The target was an IrrE N-terminal-like domain-containing protein.

Target sequence: MFFLTRKFKKLRLNRHVFSEDDALRICKELDIEIKEAEIEQDGFYLKIHGKATIYISKNLRGLRWLYVILHELAHHLLHASNYQNAAFFCHRLQDSKQHHEAEAFALLAMLPEPFLRRLLTSDLLNELENYPKELVEKRLRLLDIYGV

Starting minibinder sequence: MSSADEEIKLLREIAKDYEDELEEFDEKGVSNLSEDELEELLKIVKQVLYKFFKKFNPDFEEDELSSDFNIEFESREDAISFLRGFLITFLKR

All structures and effects described here came from computational prediction, and none was confirmed by experiment.

## Step 1: D5F/N70Y/F86I

Binder D5 (helix 1) formed a salt bridge with target K58 and hydrogen-bonded to the target E38 backbone. The backbone of loop residue N70 bonded to target N85, and F86 (helix 4) lay against target F89. Adding D5F/N70Y/F86I was predicted to make binding far weaker. No reliable complex emerged, so the cause remained uncertain, although phenylalanine could not have supplied the charge pairing of D5.

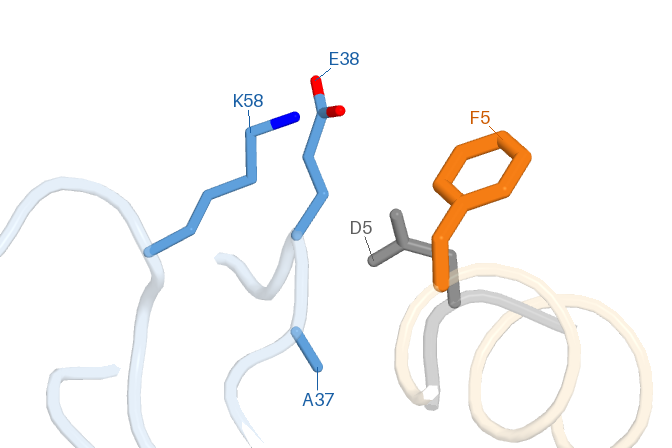
D5F with target A37, E38 and K58, with the old side chain gray, the new one orange and target residues blue. In every panel, a dashed line is a polar contact in that particular model; the discussion ignores those that don't recur across predictions.

## Step 2: E7R/E77G/S81N

Binder E7 (helix 1) paired with target K35 and hydrogen-bonded to target Y55. In helix 4, E77 grazed target S96 and S81 bonded to target Q94. Next to the starting design, E7R/E77G/S81N was predicted to bind worse. The binder shifted: R7 reached target I48 and T53, N81 bonded to the target H91 backbone, and G77 remained peripheral. Both helix 1 salt bridges disappeared, possibly because arginine was unsuited to facing a lysine.

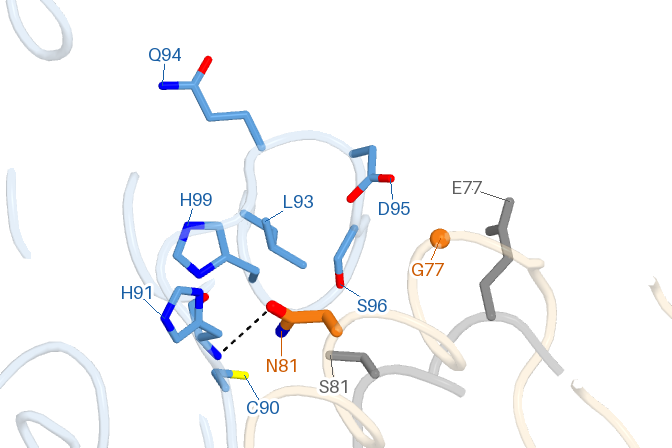
S81N and E77G with target C90, H91, L93, Q94, D95, S96 and H99.

## Step 3: E7R/I71T/E72T

Binder E7 bridged to target K35, while loop residues I71 and E72 respectively skimmed target N85 to A87 and contacted target Y83. With E7R/I71T/E72T, predicted affinity fell. R7 paired with target E33, T71 bonded to target Y83, and T72 met target F88. The binder again moved, and D5 exchanged its usual partners for target K35, suggesting that R7 disturbed the placement of helix 1.

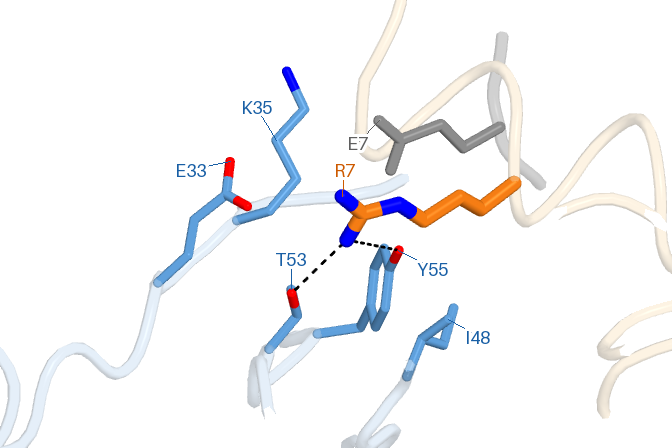
E7R with target E33, K35, I48, T53 and Y55.

## Step 4: D78E/F86A

In binder helix 4, D78 touched target Q98 and F86 touched target F89. Our calculations indicated that D78E/F86A favored complex formation, and this variant became the working design. E78 contacted target S96, A86 still met target F89, and binder E64 gained a hydrogen bond to target H49. Longer reach at 78 or reduced crowding at 86 may have helped, but the two were not separated.

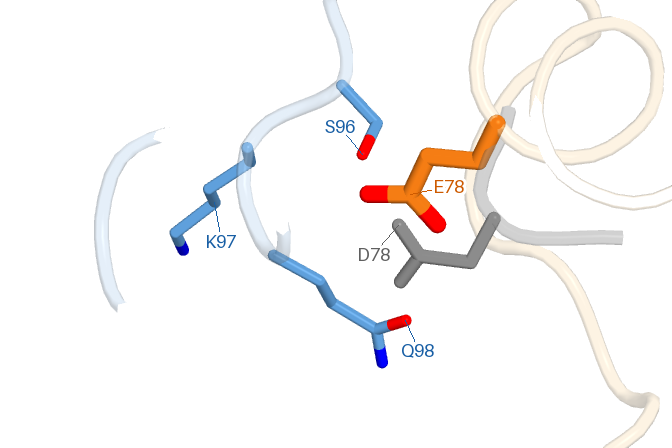
D78E with target S96, K97 and Q98.

## Step 5: E64L/N70Q

Binder E64 (helix 3) hydrogen-bonded to target H49, while loop residue N70 lay against target Y83, A86 and F88 and bonded to the target A87 backbone. Adding E64L/N70Q was expected to weaken binding. L64 had no persistent partner, Q70 only brushed target N85, and binder D68 lost target Q84. Leucine could not replace the hydrogen bond, and glutamine was perhaps too long for this site.

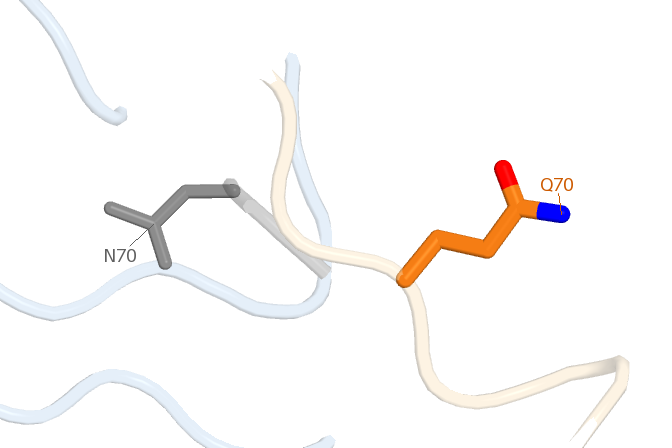
N70Q, with the old binder overlaid on the new pose and no target residue near enough to draw.

## Step 6: I8F/R84T

Binder I8 (helix 1) nestled among target I39, F44 and Y55, and R84 (helix 4) rested against target H91. Next to the working design, I8F/R84T was predicted to bind far worse. The binder could not be placed with confidence. An aromatic ring may have overfilled the hydrophobic patch, although the shortening at 84 could also have contributed.

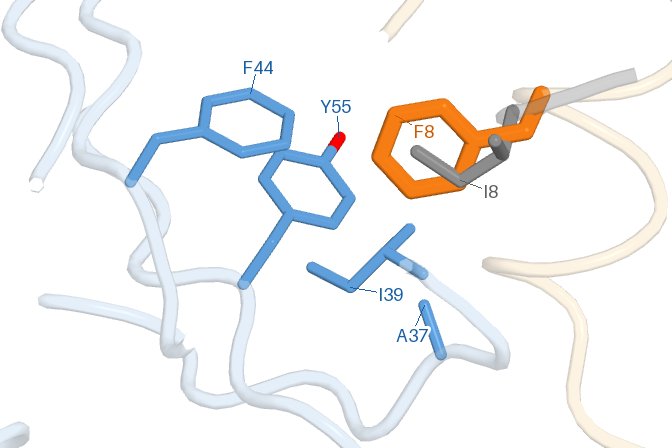
I8F with target A37, I39, F44 and Y55.

## Step 7: E7D/S81N/T89V

Binder E7 engaged target K35 and Y55. In helix 4, the S81 backbone bonded to target H91, and T89 bonded to target Q41 while touching target F44 and F89. The binder was modified through E7D/S81N/T89V, and its modelled affinity fell. D7 retained both polar interactions and N81 met target Q94, but binder I8 and E64 lost target Y55 and H49, respectively. V89 kept the aromatic contacts without the Q41 bond, suggesting a role for the threonine hydroxyl.

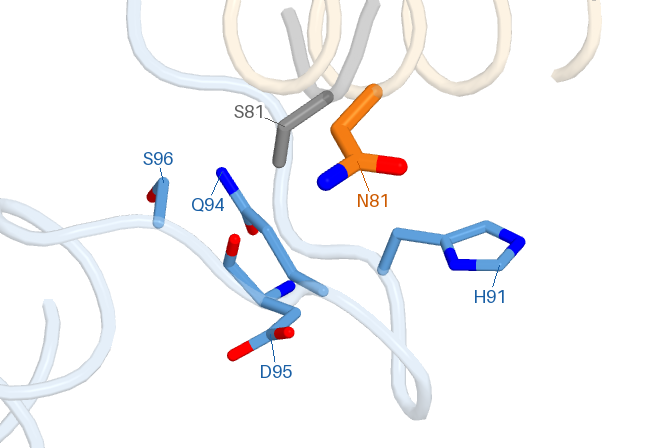
S81N with target H91, Q94, D95 and S96.

## Step 8: D59H/T89K

Binder loop residue D59 lay at the fringe of target H49, whereas T89 contacted target Q41, F44 and F89. Our calculations indicated that D59H/T89K strongly disfavored complex formation. No dependable arrangement was obtained. A long, charged lysine beside two aromatic rings was the likelier cause, though it was not tested alone.

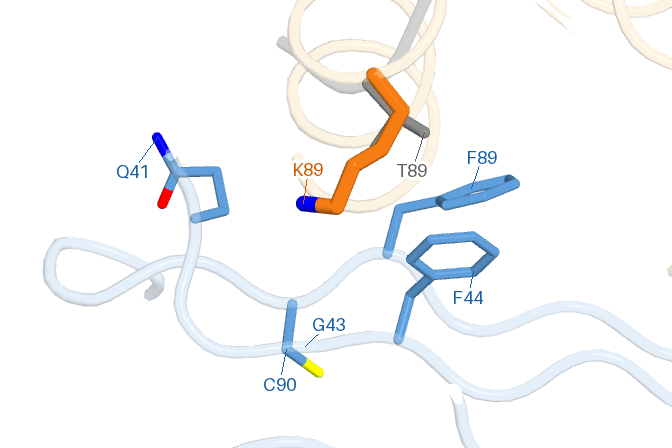
T89K with target Q41, G43, F44, F89 and C90.

## Step 9: A4I/R84K

Binder A4 (helix 1) sat against target K35 and A37, and R84 against target H91. Adding A4I/R84K was predicted to make binding much weaker. K84 preserved its contact, but I4 had no lasting partner and neighboring D5 lost target E38 and K58. The branched side chain probably kept the start of helix 1 from approaching the target strand.

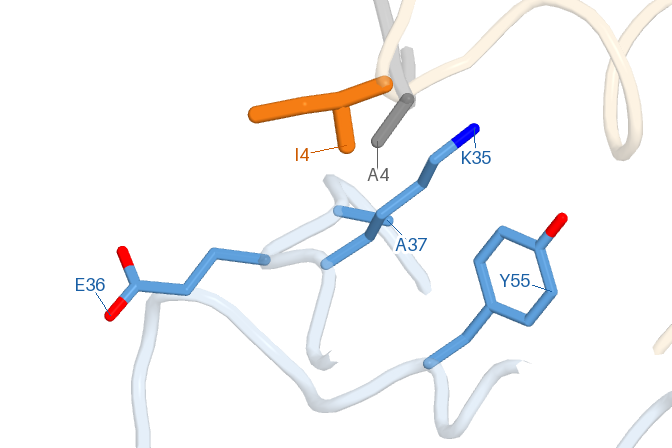
A4I with target K35, E36, A37 and Y55.

## Step 10: D5E/E78D

Binder D5 engaged target K58 and the target E38 backbone, and E78 touched target S96. Compared with the working design, D5E/E78D was predicted to bind worse. E5 kept only the salt bridge, while the restored D78 touched target S96 and bonded to the target K97 backbone. Both charges were conserved, so side-chain length appeared to matter at one or both sites.

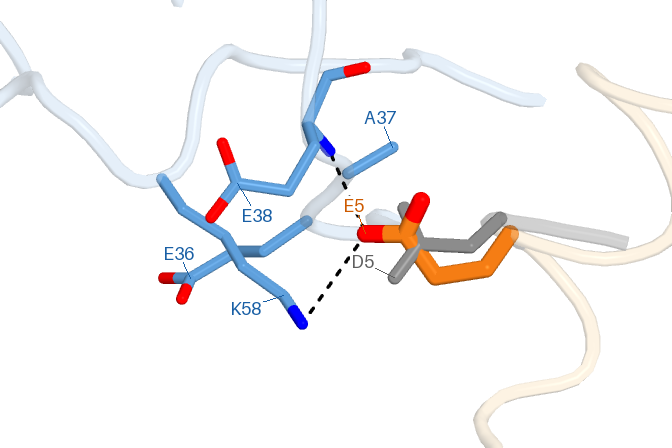
D5E with target E36, A37, E38 and K58.

## Step 11: F69D/G85K/F90K

Binder loop residue F69 covered target N85 and A86. In helix 4, G85 lightly touched target F89 and H91, and F90 lay against target F89. With F69D/G85K/F90K, computed affinity fell sharply. The binder was displaced, D69 and K90 made no stable contacts, and K85 only skirted target E40, Q41 and H91. Replacing two aromatic rings with charges probably removed useful nonpolar packing.

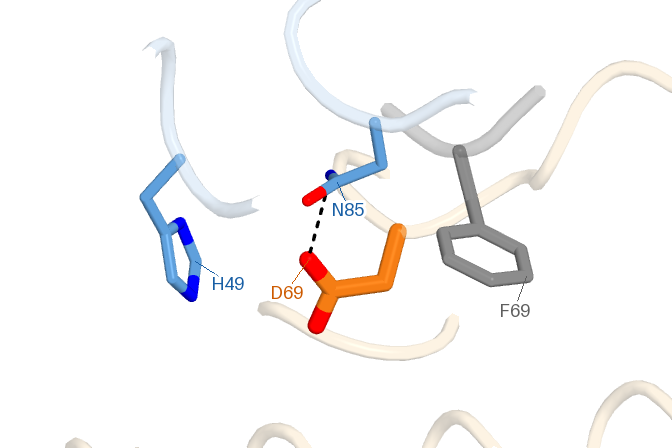
F69D with target H49 and N85, with the old binder overlaid on the new pose.

## Step 12: D5E/D59R/F82Y

Binder D5 bonded to target E38 and K58, D59 grazed target H49, and F82 (helix 4) contacted target A87 and F89. Our calculations indicated that D5E/D59R/F82Y disfavored complex formation. Y82 added a bond to the target A87 backbone, and R59 had no steady partner. E5 kept its backbone bond but lost the salt bridge and approached the like charge of target E38. As in step 10, glutamate seemed unable to make both interactions of aspartate.

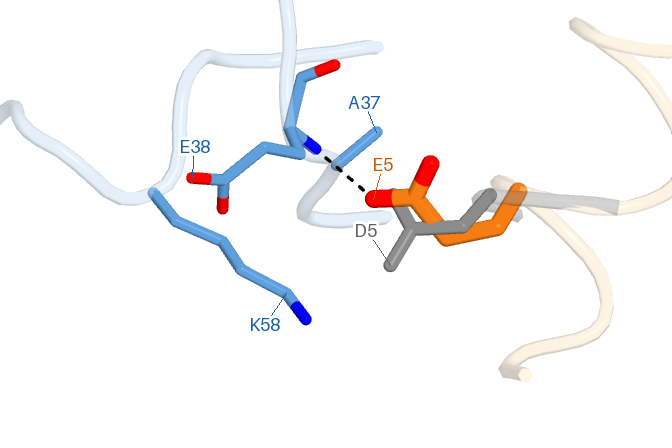
D5E with target A37, E38 and K58.

## Step 13: E7D/F60D/D68S

Binder E7 engaged target K35 and Y55. Among the loop residues, F60 lay against target H49 and N85, and D68 bonded to target Q84 and N85. Adding E7D/F60D/D68S was expected to weaken binding. D7 kept its partners, but D60 only brushed target H49 and S68 retained just the backbone bond to target N85. Reduced loop contact was a plausible cause, alongside the same losses at binder I8 and E64 as in step 7.

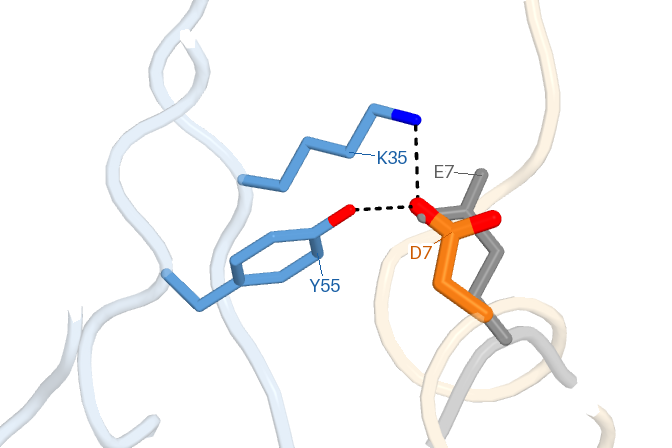
E7D with target K35 and Y55.

## Step 14: E7Q/I8T/F69Q

Binder E7 paired with target K35, I8 occupied the target patch of I39, F44 and Y55, and F69 covered target N85 and A86. Next to the working design, E7Q/I8T/F69Q was predicted to bind far worse. The modelling gave no trustworthy complex. Removing a charge and making two hydrophobic residues polar may have weakened several anchors at once.

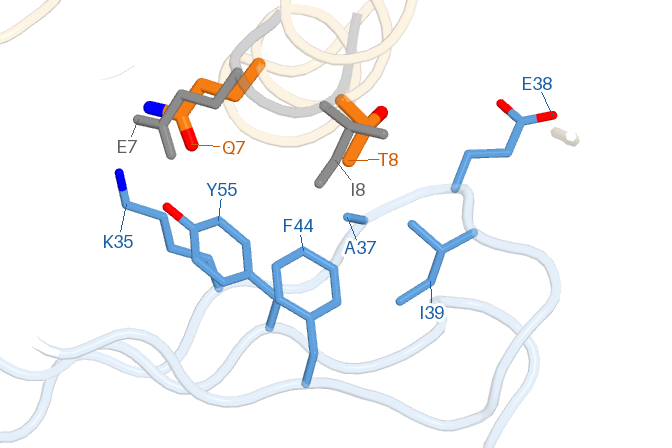
I8T and E7Q with target K35, A37, E38, I39, F44 and Y55.

## Step 15: Y50F/S81N/F82Q

Binder Y50 (helix 2) had no regular target contact, the S81 backbone bonded to target H91, and F82 touched target A87 and F89. With Y50F/S81N/F82Q, predicted affinity rose, and the variant became the working design. F50 remained unengaged. N81 bonded to target S96 and the H91 backbone, Q82 to the target F89 backbone, and E78 to target S96 and the K97 backbone. This polar network probably explained the gain, although S81N had also appeared in two lower-ranked variants and could not be credited alone.

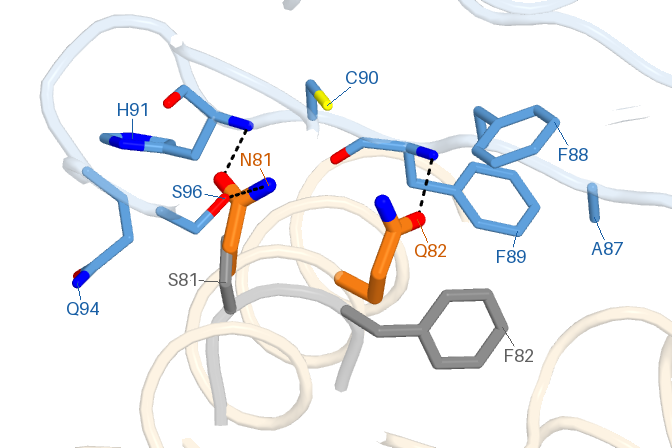
S81N and F82Q with target A87, F88, F89, C90, H91, Q94 and S96.

## Step 16: E7D/K46F/R84E

Binder E7 bonded to target K35 and Y55, K46 (helix 2) had no consistent partner, and R84 touched target H91. Our calculations indicated that E7D/K46F/R84E strongly disfavored complex formation. D7 kept both bonds, F46 stayed off the target, and E84 traded target H91 for a bond to target Q94. Binder I8 lost target Y55, as in every E7D variant, but the contacts did not explain so large a drop.

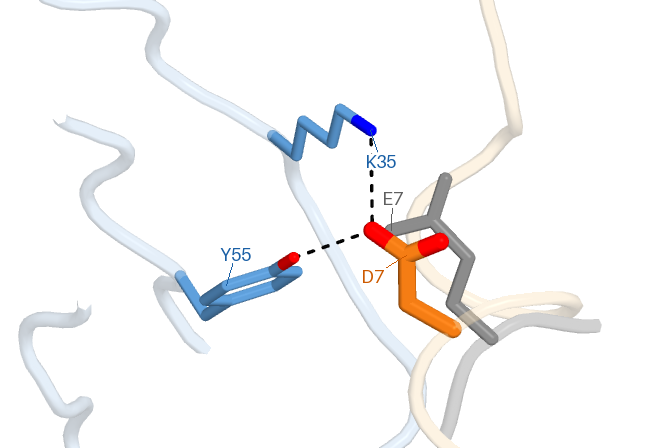
E7D with target K35 and Y55.

## Step 17: F60T/N70M/N81L

Binder F60 contacted target H49 and N85, N70 bonded to the target N85 and A87 backbones, and N81 bonded to target H91 and S96. Adding F60T/N70M/N81L was predicted to make binding much weaker. T60 disengaged, M70 kept its packing but lost the A87 bond, and L81 merely grazed target L93. Binder E78 also lost its bond to target S96. Nonpolar replacements apparently could not stand in for the asparagine amides.

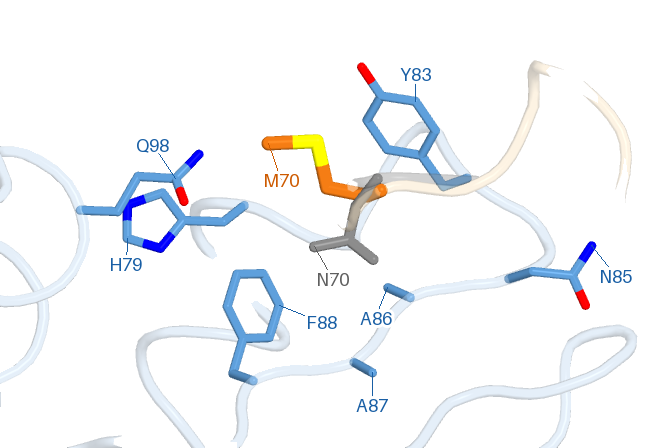
N70M with target H79, Y83, N85, A86, A87, F88 and Q98.

## Step 18: R12S/E64M/F69R

Binder R12 (helix 1) skimmed target E38 to E40, E64 bonded to target H49, and F69 covered target N85 to A87. Against the working design, R12S/E64M/F69R was predicted to bind far worse. S12 lost contact, M64 only brushed target N85, and R69 moved to target Y83. Binder N70 also lost its bond to target A87, suggesting that the phenylalanine had helped to position the loop.

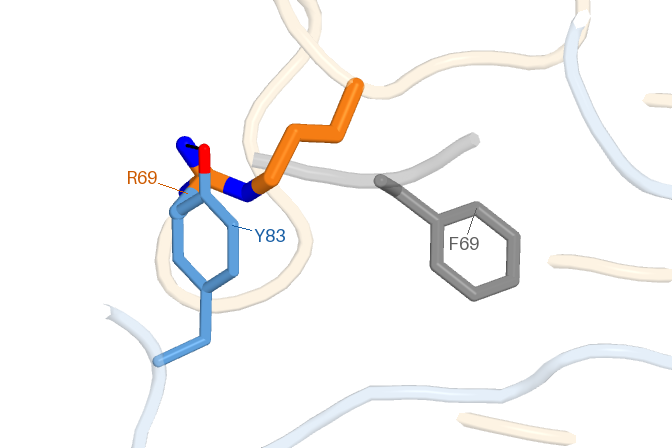
F69R with target Y83, with the old binder overlaid on the new pose.

## The resulting design

The best design, from step 15, carried Y50F/D78E/S81N/F82Q/F86A. It had a confidently modelled interface and was predicted to bind far better than the starting design.

Final sequence: MSSADEEIKLLREIAKDYEDELEEFDEKGVSNLSEDELEELLKIVKQVLFKFFKKFNPDFEEDELSSDFNIEFESREEAINQLRGALITFLKR

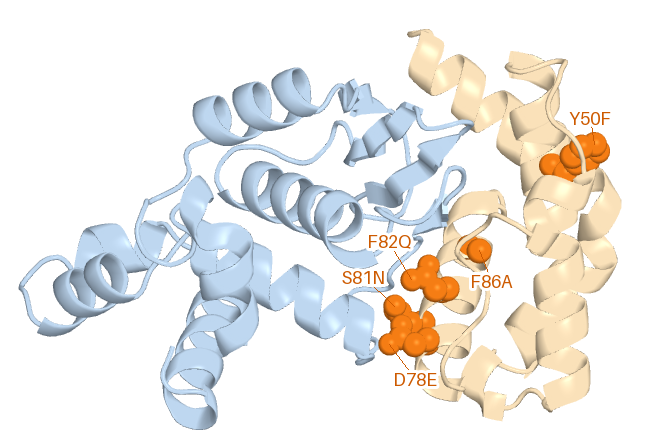
The whole final complex, with the target pale blue, the binder pale orange and side chains differing from the start as orange spheres.

Because mutations were always combined, preferences at individual positions remained inferences. In binder helix 1, the predictions favored a small residue at 4, aspartate at 5 for target K58 and the E38 backbone, glutamate at 7 for target K35 and Y55, and isoleucine at 8 for target I39, F44 and Y55. Between helices 2 and 4, they favored phenylalanines at 60 and 69 and hydrogen-bonding side chains at E64, D68 and N70, facing target H49 and Y83 to F88.

In helix 4, the predictions favored polar E78, N81 and Q82 for target S96 and nearby backbone groups, with R84 against target H91. Small A86, hydroxyl-bearing T89 and aromatic F90 surrounded target F89. The predictions argued against added bulk at 4 or 8, altered length or charge at 5 or 7, charged residues at 60, 69, 89 or 90, and nonpolar replacements at 64, 70 or 81.